Client: My target is a TIGR00730 family Rossmann fold protein from Geminicoccus, and my binder is a nanobody.

Target: MDATSSGRPLQVAVFCGSRPGRDPVHAALAKELGQAIGGRGWRLVYGGGHVGLMGIVAQAVLDGGGQVHGIITQHLVGREVAMPGLQKLDVVDTMFERKRLLIDGSDAYIVLPGGFGTVDELLDVLTLKQLDEHRKPIVLLDSTGRFWAPWLALARHLVDEGFAGPSALALAAEAADVEAALRLAEAAPGTAELA

Starting nanobody: EVQLVESGGGLVQAGGSLRLSCAASGSTVSGNDVGWYRQAPGKQRVVVASIYGPDFIMYSNSVKGRFTISRDNAKNTVYLQMNSLKPEDTAVYYCWLFGEDDRLYWGQGTQVTVSS

This is the structural model for those sequences.
Amino acid sequence: MDATSSGRPLQVAVFCGSRPGRDPVHAALAKELGQAIGGRGWRLVYGGGHVGLMGIVAQAVLDGGGQVHGIITQHLVGREVAMPGLQKLDVVDTMFERKRLLIDGSDAYIVLPGGFGTVDELLDVLTLKQLDEHRKPIVLLDSTGRFWAPWLALARHLVDEGFAGPSALALAAEAADVEAALRLAEAAPGTAELA
Amino acid sequence: EVQLVESGGGLVQAGGSLRLSCAASGSTVSGNDVGWYRQAPGKQRVVVASIYGPDFIMYSNSVKGRFTISRDNAKNTVYLQMNSLKPEDTAVYYCWLFGEDDRLYWGQGTQVTVSS
């Protein structure tokens, strides 16, 4: 699409765990995702850490010759968790500003397995999309078929209890493999309908 | 108190081998993320090799096939076997561990110098 051909690489946010998880499939998926982002010449936008799935994705993008933009708080830098060697690292004062830069600076969001921080980021982009603050793709990526099932069950419960409309269940798409996730992430937002 | 003590660095001719060791105390290497970074003079610190969780290993492209990371859980030690060394491998090598307290620990580094 014309907007994506503006001469800059696609900026893809990846939200994922600061730990690799118990099942080694998650680490393998994170590496494959990073390799594919790098191979397409896209830019990774992420939380800036070098451990867990975060470190795996970022290193895989770098190994593929891709670009990595990390966004991390001063507090987390003080805990020495920041990944060295990134093309760009923004250090901000608050988690609120970190989240804002992750969200605003990205064209699409891919969400790998993770903990509370990952789900927090997922809920931020879901809520903003529900409120029509953006139309960017949100992709839940999991090759096990099981990780996101509890979240989807909770989302259905919120709809069943009348706290969200049924259209909320369509705000994110599921992907079982990296190729599907990247195809969903590069889908251009409707530019003719923006006001 | 978590401490990481590196050893095994030194001067070696190109084509040679070294084995670096990182002995951990105050935290375990078993099941935790551990690895090695290196910093060449005037360059940024970059990844060399990592073990994520129990056994997921990654190597930087520049060392694949030449270096092997491993750990001995009984000795609470992480190793980096470096074979076919090149002058470009000259750097200070840093061991790291991400503990169960969600804190990252670094060693003080060990110098590796590869002469032509």

Where do they meet?

Consultant: With each chain numbered sequentially, the site covers target loops around R19, H50 and V81, plus helical stretches around K31, I56 and R79. The nanobody's CDR2 lies against target K31 and I56, while CDR3 reaches from R19 to V81. Every structure and binding verdict here comes from computation rather than experiment.

Client: What happens with F98Y and L104D?

Consultant: That variant underperforms badly in silico. In the starting design, binder F98 rests against target R19 and V51, and L104 against H50, E80 and V81. The variant has no reliable pose. An aspartate near target E80 might be repelled, but the replacements cannot be judged separately.

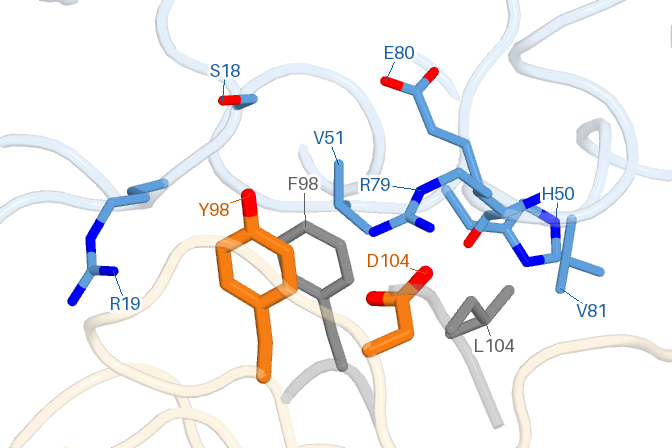
L104D and F98Y, with old side chains gray, new ones orange, and target residues, including R19, H50 and E80, blue. The close-ups each come from a single predicted structure, whose polar contacts are dashed; the text goes by what most predictions agree on, which may be fewer bonds.

Client: And Y52F, F56V, F98E and R103Y?

Consultant: The calculation strongly disfavors them and finds no dependable pose. Binder Y52, F56 and F98 originally cover largely nonpolar target surface, including P20, V51 and I56. Shrinking one aromatic side chain and swapping another for an acid plausibly spoils that fit.

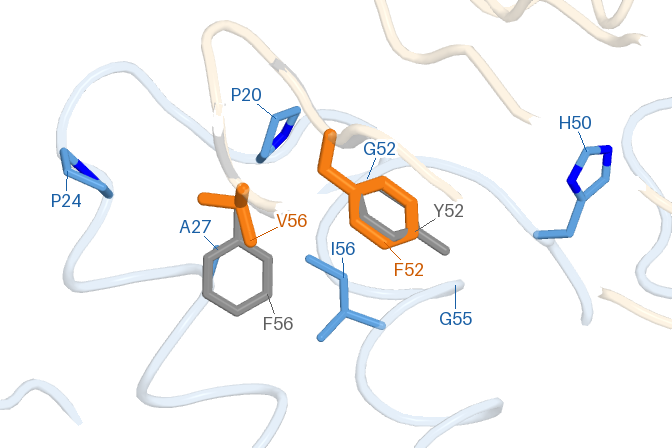
Y52F and F56V laid onto the earlier pose, near target P20, A27 and I56.

Client: How about F56L, M58Q, F98W and D102S?

Consultant: They are predicted to be highly deleterious. Binder F56 and M58 normally share target K31 and I56, and binder D102 forms a salt bridge with R19 that serine cannot make. The variant's placement is too uncertain to describe new contacts.

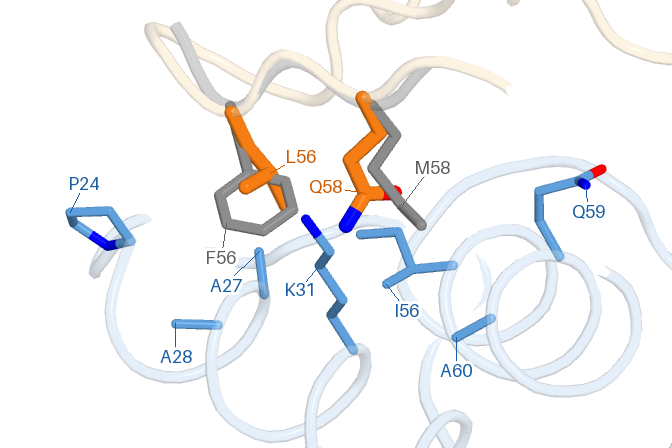
M58Q and F56L laid onto the earlier pose, beside target K31, I56 and Q59.

Client: What of G53L, F56Y, Y59F and F98M?

Consultant: This variant greatly underperforms in silico, so the starting design stays. Binder G53 and Y59 only graze the target, whereas F56 and F98 sit firmly against it. Without a trustworthy new pose, the cause remains open.

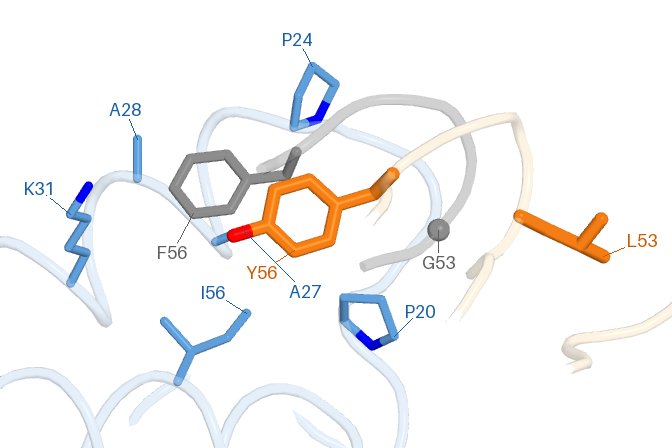
F56Y and G53L near target P20, A27, K31 and I56.

Client: What do R103Q and L104S do?

Consultant: They are predicted to be beneficial, giving a new best design so far. Binder R103 puts a positive charge near target R79; neutral glutamine merely brushes it. Serine gives up leucine's packing but hydrogen-bonds to the R79 backbone. Binder Y52 also gains a hydrogen bond to target H50. Less repulsion and the new bonds may both contribute.

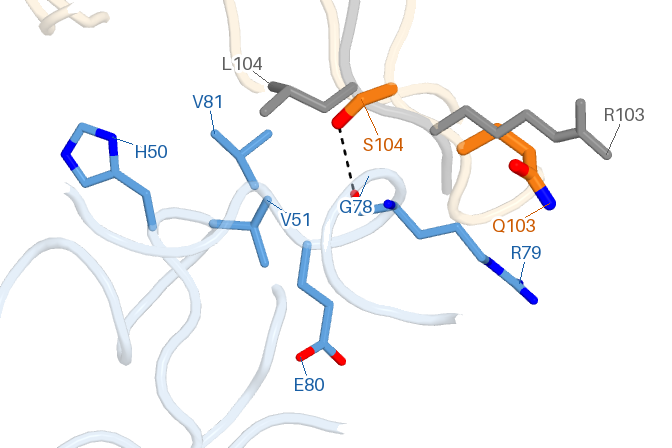
L104S and R103Q beside target H50, R79, E80 and V81.

Client: Building on that, what about D33M, W96M, F98S and D101Y?

Consultant: The set is heavily disfavored by the calculation, with no credible pose. Beforehand, binder D33 hydrogen-bonds to the backbone of target G52, and binder W96 and F98 both touch V51. Removing that polar group and both aromatic side chains probably strips away too much support.

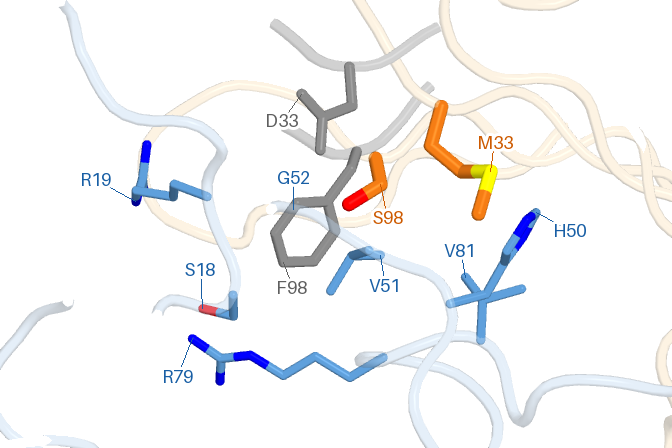
D33M and F98S near target R19, V51 and G52.

Client: And G53R, F56L, D102L and S104A?

Consultant: They fall far short of the best design so far in silico. Binder R53 brings positive charge toward target R19 just as L102 loses the salt bridge to it. Binder L56 keeps target K31 and I56 but no longer reaches A27 and A28. Charge and packing could both be responsible.

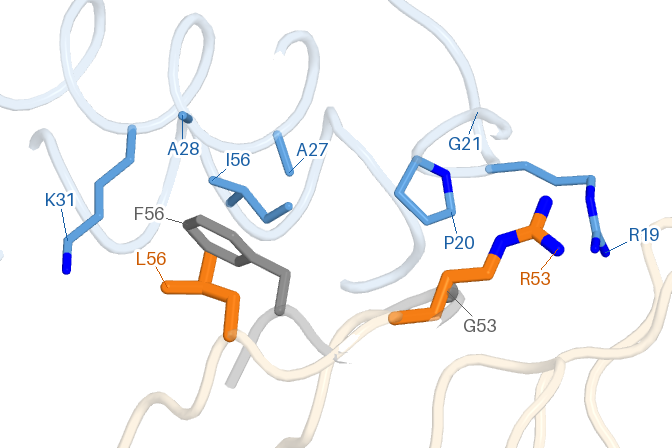
F56L and G53R with target R19, A27, A28, K31 and I56.

Client: How does Y52M with S104R fare?

Consultant: It is predicted to be severely deleterious, and no pose is convincing. Methionine cannot reproduce the hydroxyl of binder Y52, a residue that hydrogen-bonds to target H50. Arginine at binder 104 would also put a positive charge where serine meets target R79.

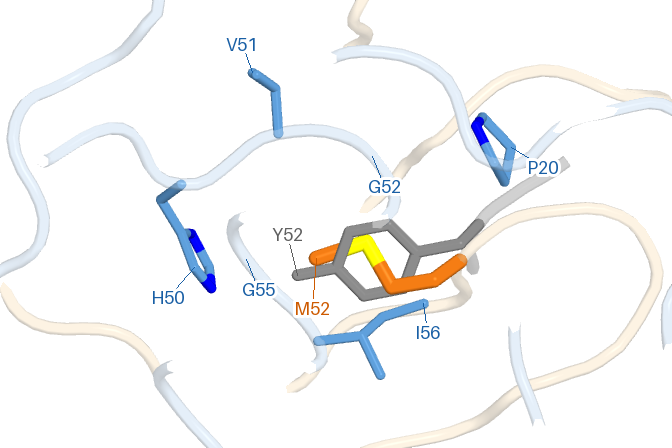
Y52M among target P20, H50, G52 and I56.

Client: What about V29I and F98Y?

Consultant: The calculation favors this pair, and both carry forward. Binder residue 29 has no lasting target contact either way, and Y98 lies against target R19 and V51 just as phenylalanine does, so the contacts do not explain the gain. Since tyrosine is tolerated here, L104D looks the likelier culprit in the first variant.

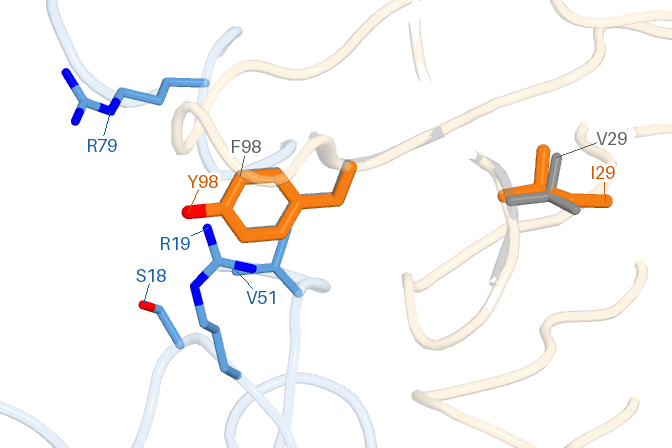
F98Y and V29I, with target S18, R19, V51 and R79.

Client: And D33N with D102E?

Consultant: That variant underperforms by a wide margin in silico, although both replacements are conservative. Binder N33 loses the hydrogen bond to target G52. E102 keeps its backbone bond to target R79 but loses the R19 salt bridge, and binder Y98 and E100 also lose their R19 contacts. Geometry seems to matter here as well as charge.

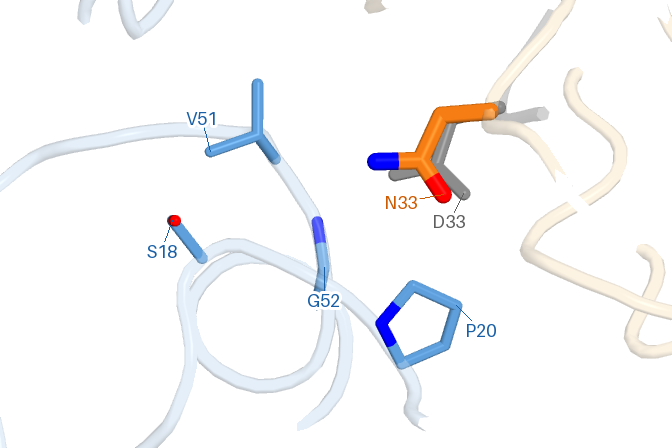
D33N beside target S18, P20, V51 and G52.

Client: What comes of V34G, G99L, E100D and Q103S?

Consultant: This variant outperforms the best design so far in silico and takes its place. Binder L99 retains the backbone hydrogen bond to target R19, while D100 loses its own. Residue 34 still has no steady contact, and 103 still only skims target R79. Elsewhere, binder S50 gains a hydrogen bond to target H50, and binder Y37 and V47 settle against P84. A small shift in seating may help, but no single replacement can be credited.

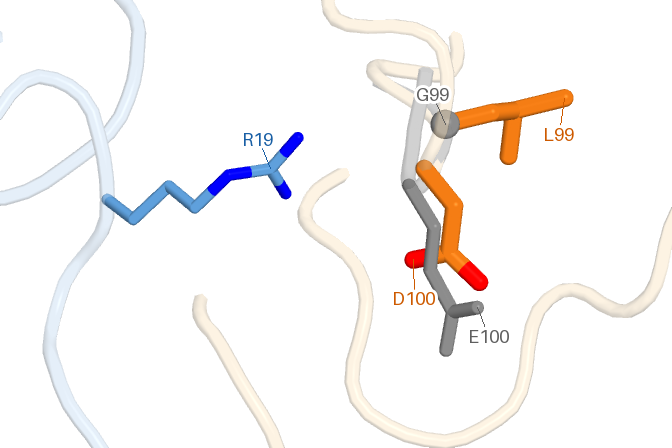
G99L and E100D next to target R19.

Client: From there, how do D33Q and Y52F do?

Consultant: They are strongly disfavored by the calculation. Binder Q33 still bonds to the backbone of target G52 and adds S18. Binder F52, however, loses both hydrogen bonds to target H50 and its packing against P20, V51 and G55. That points toward the missing hydroxyl without isolating it.

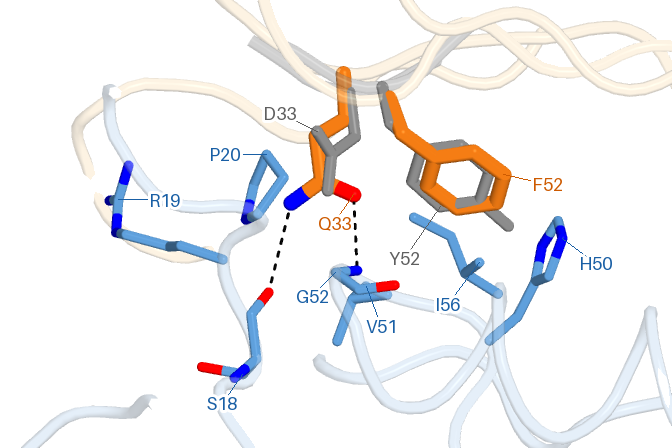
Y52F and D33Q with target S18, P20, H50 and G52.

Client: And D33Y, F56Y, Y59F and D101E?

Consultant: The predicted effect is very deleterious, and the pose is unresolved. Binder Y59 and D101 are peripheral, so I suspect the new tyrosines: one displaces the aspartate bonded to target G52, and the other adds a hydroxyl near nonpolar A27 and A28.

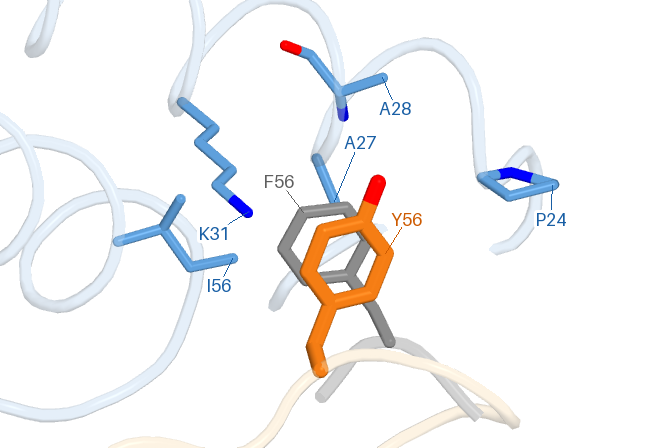
F56Y near target A27, A28, K31 and I56.

Client: What about G53V, F56Y, Y98W and L99Y?

Consultant: In silico they underperform markedly. Every replacement adds bulk, which might crowd the target around R19, P20 or A27, though there is no reliable pose to confirm that.

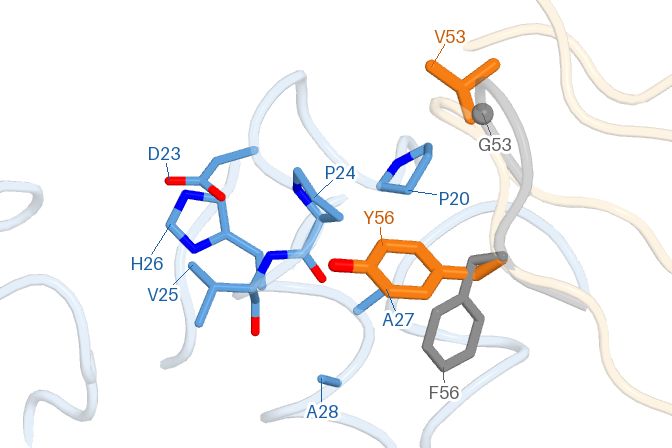
F56Y and G53V laid onto the earlier pose, near target P20, P24 and A27.

Client: How about S50R, G53F, F56L and M58N?

Consultant: The calculation sharply disfavors them and cannot place the binder with confidence. Arginine would need much more room than binder S50 takes beside target H50, while L56 and N58 offer less nonpolar surface to target K31 and I56.

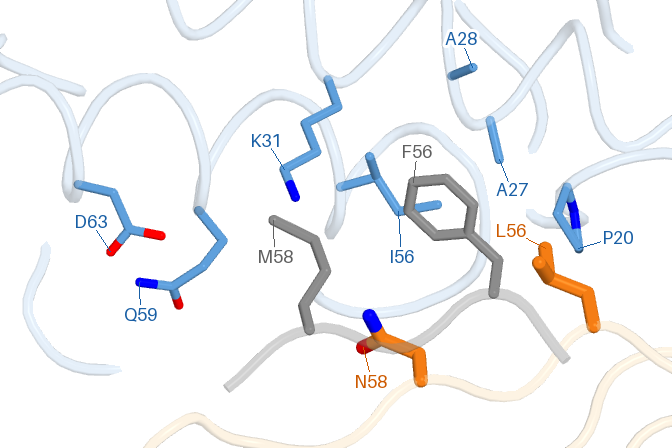
F56L and M58N beside target K31, I56 and Q59.

Client: And I29V, Y52F, M58L and S104D?

Consultant: These are predicted to be strongly deleterious. Binder F52 keeps most of its packing but has no hydrogen bonds to target H50. L58 loses target A60, and D104 trades the bond to the R79 backbone for contact with G78 and V81. Packing alone apparently does not replace those hydrogen bonds.

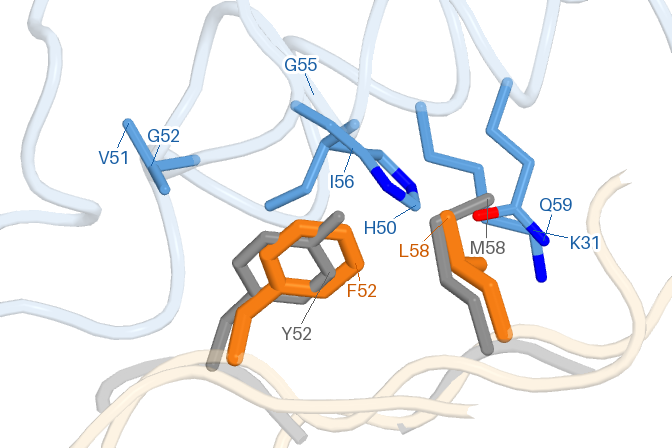
Y52F and M58L with target K31, H50, I56 and Q59.

Client: What do S50I and F56I give?

Consultant: A variant that underperforms greatly in silico, with no dependable pose. Isoleucine at binder 50 cannot make serine's hydrogen bond to target H50, and at binder 56 its branched shape may cover the helices less well than a flat ring.

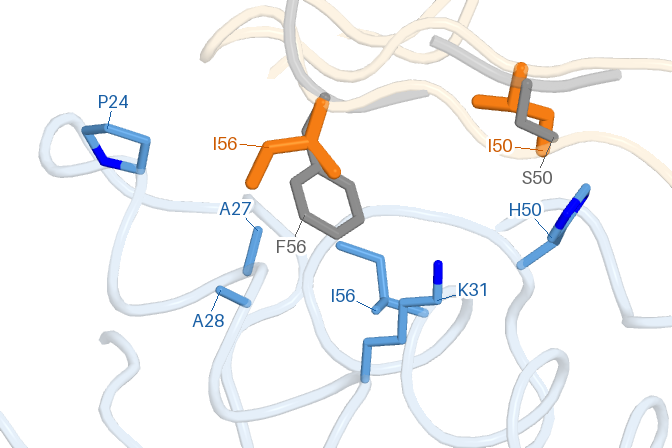
F56I and S50I laid onto the earlier pose, near target A27, K31, H50 and I56.

Client: Which design is best overall?

Consultant: The one carrying V29I, V34G, F98Y, G99L, E100D, R103S and L104S relative to the start. It far outperforms the starting nanobody in silico, and its interface is confidently predicted.

Final nanobody: EVQLVESGGGLVQAGGSLRLSCAASGSTISGNDGGWYRQAPGKQRVVVASIYGPDFIMYSNSVKGRFTISRDNAKNTVYLQMNSLKPEDTAVYYCWLYLDDDSSYWGQGTQVTVSS

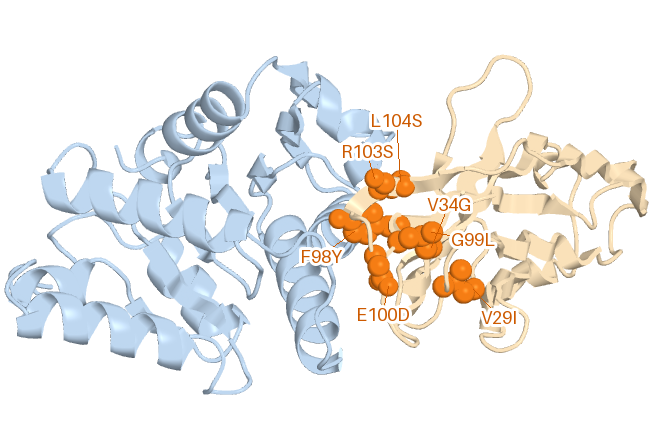
The whole final complex, with the target pale blue, the binder pale orange, and side chains that differ from the start as orange spheres.

Client: So what does this target want from a binder?

Consultant: The predictions favor hydroxyl groups around target H50, supplied by binder Y52, S50 and Y37, with V47, W96 and W106 packing around target H50, V81 and P84. On the helices bearing target K31 and I56, they favor nonpolar F56 and M58. Binder positions 33 and 102 do best as aspartates, one bonding to the target G52 backbone and the other pairing with R19, which also meets binder Y98 and the backbone of 99. Near target R79, they favor a neutral residue at 103 and serine at 104.

The calculations argue against positive charges near target R19 or R79, aspartate at binder 104, losing the Y52 hydroxyl, or replacing D33, F56, M58 or D102. Every variant combines replacements, so these position-by-position preferences remain inferences.